# Substitutions in a minibinder against a Rho termination factor domain protein

The target was the Rho termination factor N-terminal domain-containing protein from Marinilactibacillus psychrotolerans.

Target sequence: MEDKQYVAVEYFRDMEDENTEYDFGTIYPREGVDVPEERIQSLLTGKNRRNKKMIMEIKRLDPKLSKEEELEALKVDELKELAEQKEVEYDSKTTKPQLIKALLEAKE

Starting minibinder: SLEKRAKKTVEFIKNIPDDDELGIRQAKAMKKYILMELKKLKRDHPDKKKIRKEIKKFNKESSKLIIEKMDKYNALHQ

Predicted complex (target, then binder):
Amino acid sequence: MEDKQYVAVEYFRDMEDENTEYDFGTIYPREGVDVPEERIQSLLTGKNRRNKKMIMEIKRLDPKLSKEEELEALKVDELKELAEQKEVEYDSKTTKPQLIKALLEAKE
Amino acid sequence: SLEKRAKKTVEFIKNIPDDDELGIRQAKAMKKYILMELKKLKRDHPDKKKIRKEIKKFNKESSKLIIEKMDKYNALHQ
């Protein structure tokens, strides 16, 4: 619970923490800093002076479960393209769940 | 710009160390943000087909790279 982490999705200086600079892709907050929940929500929601979302939550996910989620986020034509690159067979009757299963079982 | 941040996201994924679980999760958050912003752009854009193409290109490239990194991570932690 206290291990929630975020990534900066905008460049900003955090005037509430000694003008620490955050660039796109860096972990927020910097190591050793406690940030009030109100500030976190302001940065997450865009209810701040800049009216912009500044951070995204880094979810705690099992990498193996994340692979299935990444495949499920693709369209069928994108999955077919990936299958061709990984030499996974499919035909006109192959469904999206069948493509995903085959890709999960495919050799690297 | 959003295009530059999308390119930074792809480059970030390419450079994730093979044993770096946090880097993978960080990349997923960055990817989610880029897709969210592209979808917002599409809603109001006069040429929705152009933005749809950008979404497809980014999603395909970033997802392939993340999957590759997940495969490498999982192989190290069998």

Every structure and effect on binding described here came from computation, not from experiment.

## Candidate 1: M70H

Histidine replaced M70, a residue in the binder's third helix that lay against the target's S66 and K67. Predicted binding was stronger, and this candidate became the current lead.

H70 kept those neighbors, reached the target's P63 and formed a hydrogen bond to S66. The binder's K28 also gained a hydrogen bond to the S66 backbone. A ring that can both pack and hydrogen-bond probably suited this partly polar patch better than methionine did.

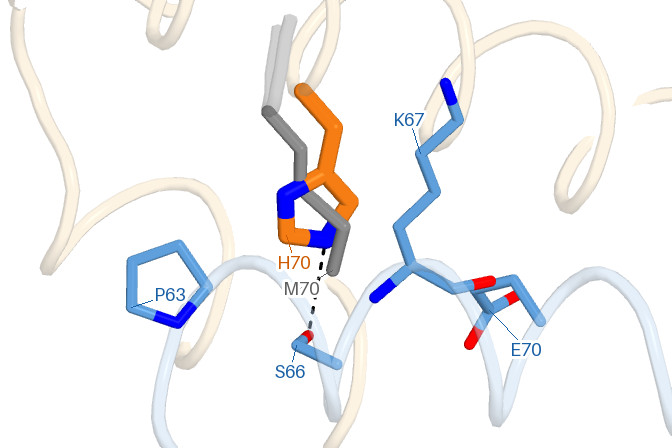
M70H, with the old side chain in gray, the new one in orange and target residues P63, S66, K67 and E70 in blue. Here and below, any dashes link polar atoms that lie close in one sampled model; only those that persist from model to model count as bonds in the text.

## Candidate 2: N59L

The binder's N59, in helix 3, made a hydrogen bond to the backbone of the target's A73. Changing it to leucine left predicted binding about the same, so the substitution was not kept.

L59 found no lasting contact with the target, and the binder's K60 lost its salt bridge to the target's E81. Apparently neither that bridge nor the asparagine's hydrogen bond had contributed much.

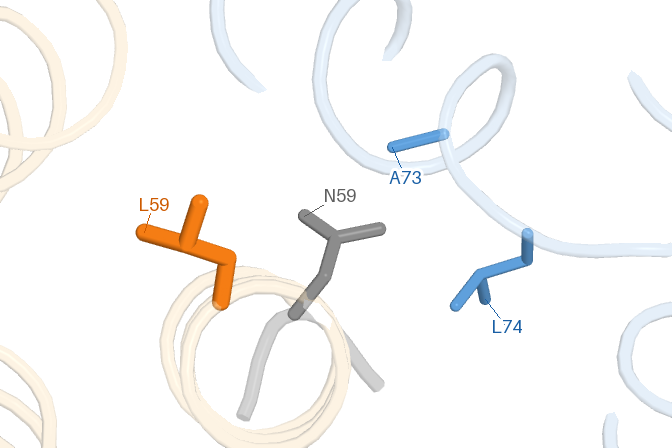
N59L beside the target's A73 and L74.

## Candidate 3: K60N

Next door in helix 3, K60 rested on the target's E78 and paired with E81. With asparagine in its place, the design was about as likely to bind, by the model, and the current lead stood.

N60 still touched E78 but had no charge to offer E81. Salt bridges exposed to water often add little net stability, which may have been the case here.

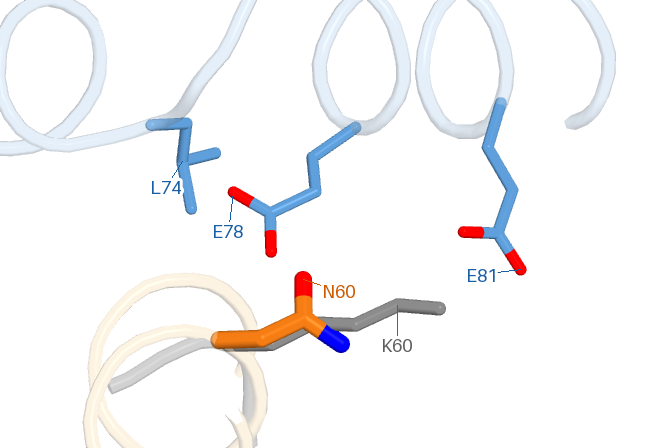
K60N with target residues L74, E78 and E81.

## Candidate 4: E68Q

Glutamine took the place of the binder's E68, a helix 3 residue with no persistent target contact. There was no real predicted gain or loss, and E68 stayed.

Q68 did not engage the target either. Removing a negative charge outside the contact surface presumably left the interface undisturbed.

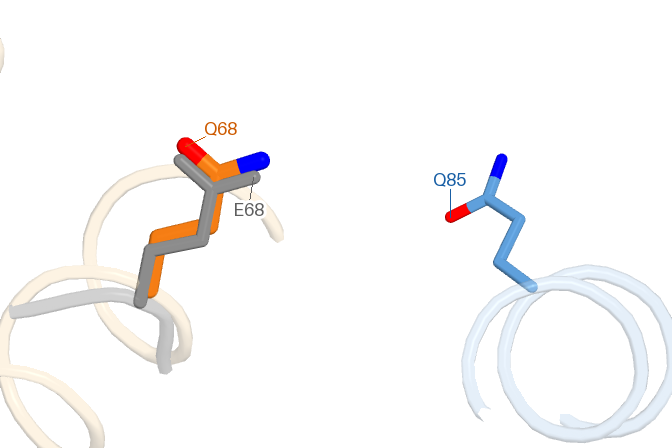
E68Q and the target's Q85.

## Candidate 5: I67V

This substitution trimmed a carbon from I67, which sat in helix 3 against the target's E70, L71 and L82. Predicted binding hardly moved, and isoleucine was retained.

The shorter valine reached only L71. That hydrophobic contact may have been enough to do most of the job at this position.

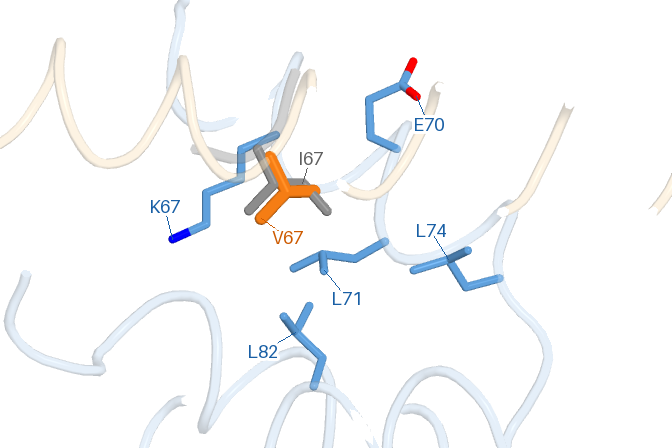
I67V among target residues K67, E70, L71, L74 and L82.

## Candidate 6: K28Q

In helix 2, the binder's K28 formed salt bridges with the target's E69 and E70, leaned on S66 and hydrogen-bonded to its backbone. Swapping it for glutamine brought a predicted loss, so the current lead kept its lysine.

Q28 made hydrogen bonds to S66, its backbone included, and to E70, but the salt bridges were gone. The likely lesson is that these adjacent glutamates favored a positive charge, for which neutral hydrogen bonds were an incomplete replacement.

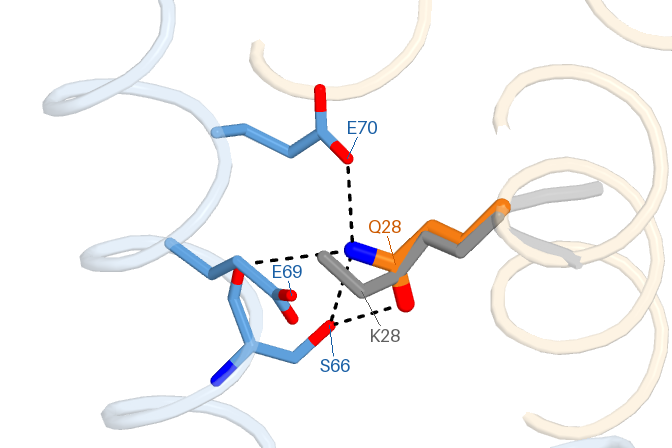
K28Q with the target's S66, E69 and E70.

## Candidate 7: L22Q

L22, a helix 2 residue in hydrophobic contact with the target's I58, became glutamine. The candidate was expected to bind about as well as the current lead and was not carried forward.

Q22 left I58 and hydrogen-bonded to the target's Q5, while the binder's R25 lost a hydrogen bond to the backbone of the target's K59. The gains and losses seem to have roughly canceled.

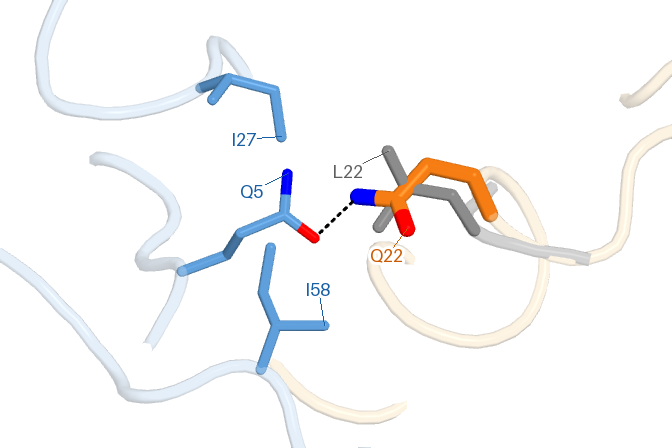
L22Q near target residues Q5, I27 and I58.

## Candidate 8: Y33V

Valine was substituted for Y33 in helix 2, where the tyrosine lay against the target's V9 and M56 and hydrogen-bonded to E10. The result was less likely to bind, by the model, and was set aside.

V33 still touched V9 and M56 and added the target's F24, but the bond to E10 disappeared. Nearby, the binder's Q26 and A29 lost contact with the target's V7 and I58, respectively. Either the missing ring or the missing hydroxyl could have been responsible, and this candidate alone could not separate them.

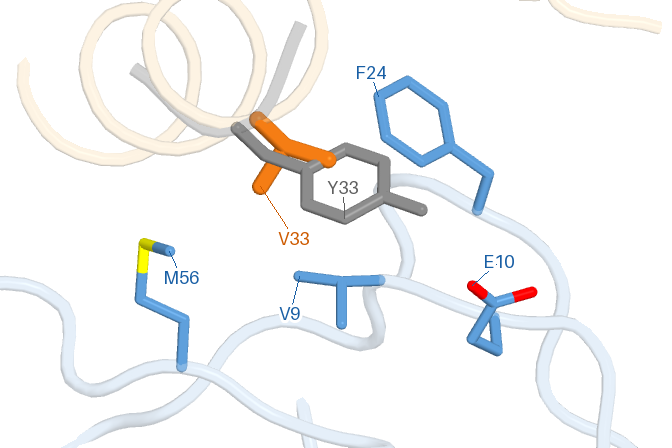
Y33V with target residues V9, E10, F24 and M56.

## Candidate 9: Y33F

The same tyrosine was changed to phenylalanine, which removed the hydroxyl that bonded to the target's E10 and spared the ring that met V9 and M56. Predicted binding was essentially unchanged, and Y33 remained.

F33 held on to V9 and M56 without the hydrogen bond. Read alongside the valine result, this suggested that the large aromatic ring mattered more than the link to E10.

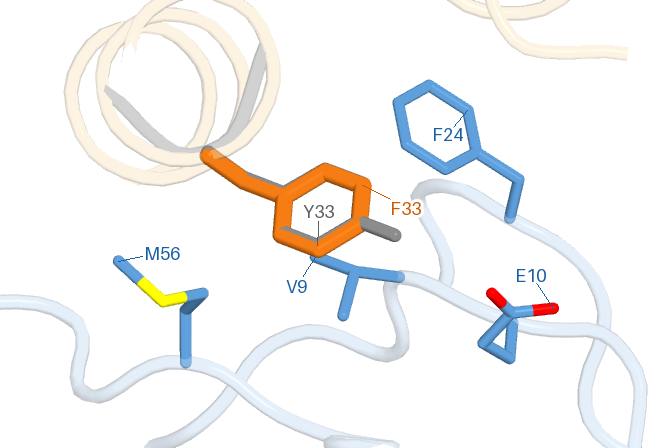
Y33F beside the target's V9, E10, F24 and M56.

## Candidate 10: Q26M

The binder's Q26, in helix 2, nestled among the target's V7, I27 and I58 and hydrogen-bonded to the backbone of G25. Methionine here made little difference to predicted binding and was not adopted.

M26 touched I27 and I58 but gave up V7 and the hydrogen bond. A greasier side chain may have suited the isoleucines well enough to offset those losses.

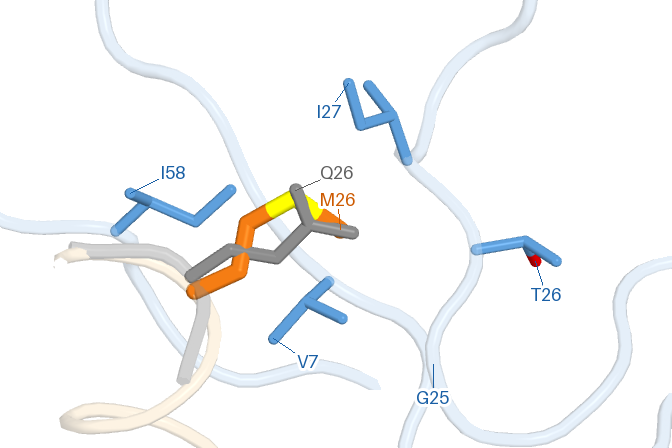
Q26M among target residues V7, G25, T26, I27 and I58.

## Candidate 11: R25Y

Tyrosine replaced R25, a helix 2 residue that touched the target's I58 and hydrogen-bonded to the backbone of K59. This design was expected to be a stronger binder and became the current lead, carrying both M70H and R25Y.

Y25 lay along the target's K59, R60 and L61 and hydrogen-bonded to the L61 backbone. The binder's L22 also picked up the target's Q5 and R60. The ring probably gave this loop a broad surface to rest on, and removing a positive charge near K59 and R60 may have eased repulsion.

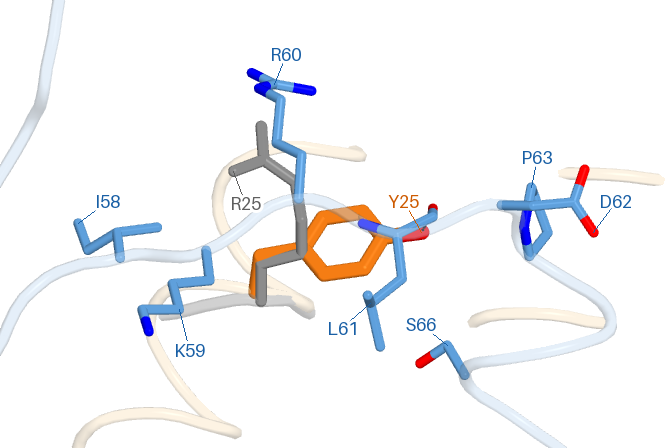
R25Y with the target's stretch from I58 to P63, and S66.

## Candidate 12: H70V

Back in helix 3, H70 contacted the target's P63, S66 and K67, with a hydrogen bond to S66. Predicted binding was weaker with valine there, so histidine stayed.

V70 reached P63 and K67 but no longer engaged S66. The binder's L22 and Y25 also slipped away from the target's R60 and K59, respectively. A small nonpolar side chain apparently could not replace histidine's combination of reach and hydrogen bonding.

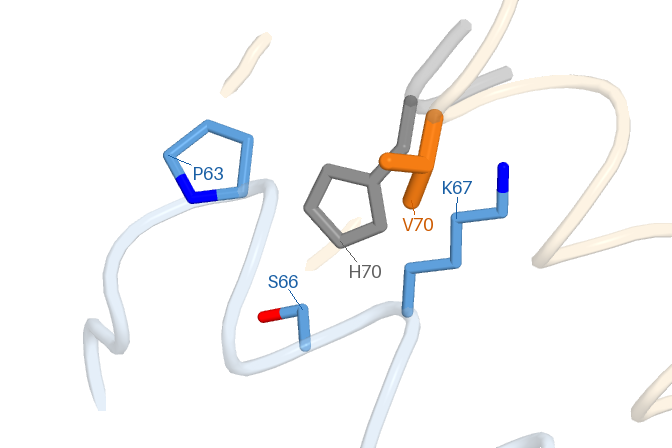
H70V with target residues P63, S66 and K67.

## Candidate 13: N59I

The binder's N59, still hydrogen-bonded from helix 3 to the backbone of the target's A73, was changed to isoleucine. The outcome was a predicted gain, and N59I joined M70H and R25Y in the current lead.

I59 traded the hydrogen bond for nonpolar contact with A73, and farther along the helix, I67 gained contacts with the target's K67 and L82. Leucine had brought no benefit here, so shape probably counted for more than greasiness. Isoleucine branches at the beta carbon, next to the backbone, which may have put its bulk within reach of A73.

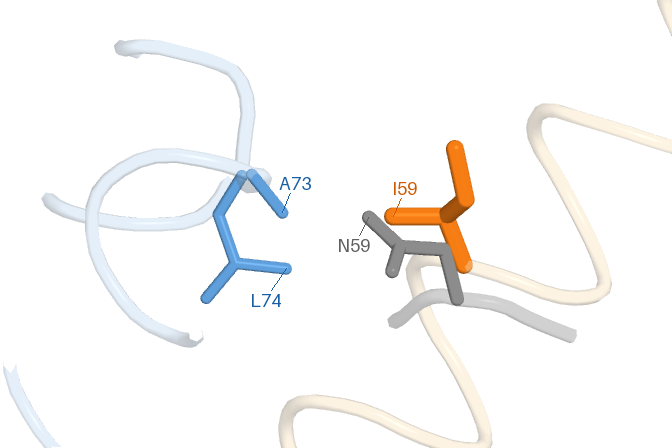
N59I beside the target's A73 and L74.

## Candidate 14: K28A

Alanine was tried at K28, the helix 2 lysine that paired with the target's E69 and E70 and hydrogen-bonded to S66. By the model, the candidate was far less likely to bind, and it was dropped.

A28 had no stable contact with the target, and the binder's Y25 lost its hold on the target's K59 and S66. Glutamine had at least preserved hydrogen bonds. Alanine gave up those as well as the charge, which plausibly explains the larger predicted loss.

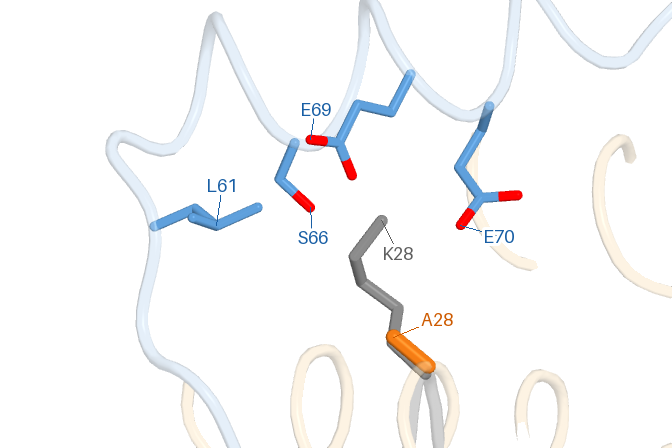
K28A with target residues L61, S66, E69 and E70.

## Candidate 15: I59T

Threonine replaced the binder's I59, which rested against the target's A73. Predicted binding held about level, and the current lead kept isoleucine.

T59 also sat against A73. Threonine is smaller and more polar than isoleucine but shares its beta branch, supporting the idea that shape near the backbone was what mattered.

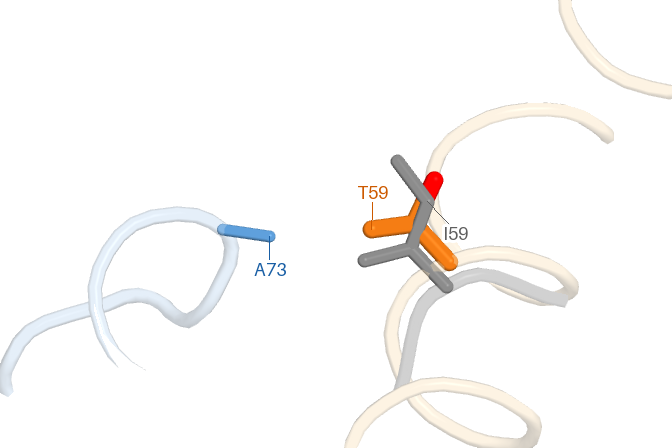
I59T and the target's A73.

## Candidate 16: I59V

The same helix 3 isoleucine, in contact with the target's A73, was shortened to valine. The design was expected to be a comparable binder, so the current lead did not change.

V59 preserved the contact. Isoleucine, threonine and valine all met A73 and fared alike, whereas leucine missed it. Beta branching was the simplest explanation, with isoleucine's extra carbon seemingly dispensable.

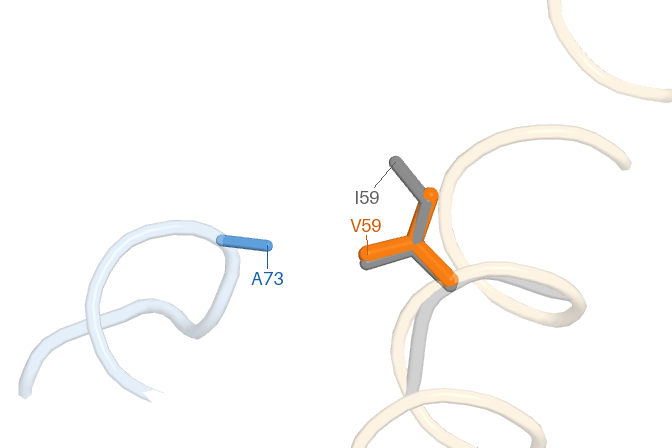
I59V next to target residue A73.

## Candidate 17: H70I

Isoleucine was substituted for the binder's H70, whose ring met the target's P63, S66 and K67 and hydrogen-bonded to S66. A large predicted loss followed, and histidine was retained.

I70 touched S66 and K67 but lost P63 and the hydrogen bond. In helix 2, L22 parted from the target's R60, and Y25 from the target's K59 and S66. Methionine, valine and isoleucine all fell short of histidine, pointing to a preference for its flat, polar ring. The contacts did not clearly explain why isoleucine cost so much.

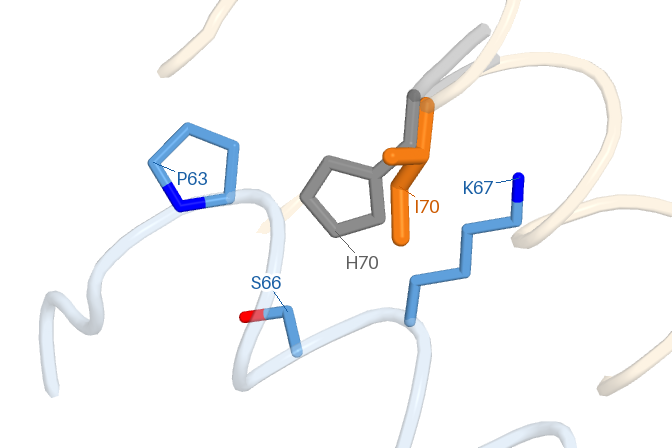
H70I beside the target's P63, S66 and K67.

## The design with R25Y, N59I and M70H

Candidate 13 was the best design overall. Its predicted binding was far stronger than that of the starting minibinder, and its interface was modelled with confidence.

Final sequence: SLEKRAKKTVEFIKNIPDDDELGIYQAKAMKKYILMELKKLKRDHPDKKKIRKEIKKFIKESSKLIIEKHDKYNALHQ

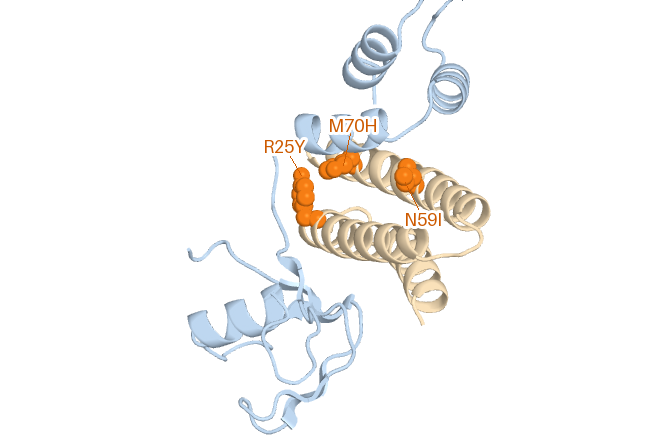
The whole final complex, with the target in pale blue, the binder in pale orange and the R25Y, N59I and M70H side chains as orange spheres.

## What this target wants from a binder

The predictions favored an interface carried mainly by helices 2 and 3. In helix 2, they called for a positive charge at 28 facing the target's E69 and E70, an aromatic ring at 33 against V9 and M56, and tyrosine at 25 along the loop from K59 to L61. In helix 3, they preferred histidine at 70, packing against the target's P63 and hydrogen-bonding to S66, and a beta-branched residue at 59 against A73.

Binder positions 22, 26, 60, 67 and 68 each tolerated the substitution tried, without a predicted gain. Helix 1 and the binder's M30 and I34 touched the target's F24, but their importance went untested.

The changes to avoid, by the model, were removing the charge at 28, shrinking the ring at 33 to a small side chain, and putting an aliphatic residue at 70. Polar contacts were not equally valuable: those to the target's E81 from position 60 and to E10 from position 33 could be given up, while those around S66, E69 and E70 appeared well worth protecting.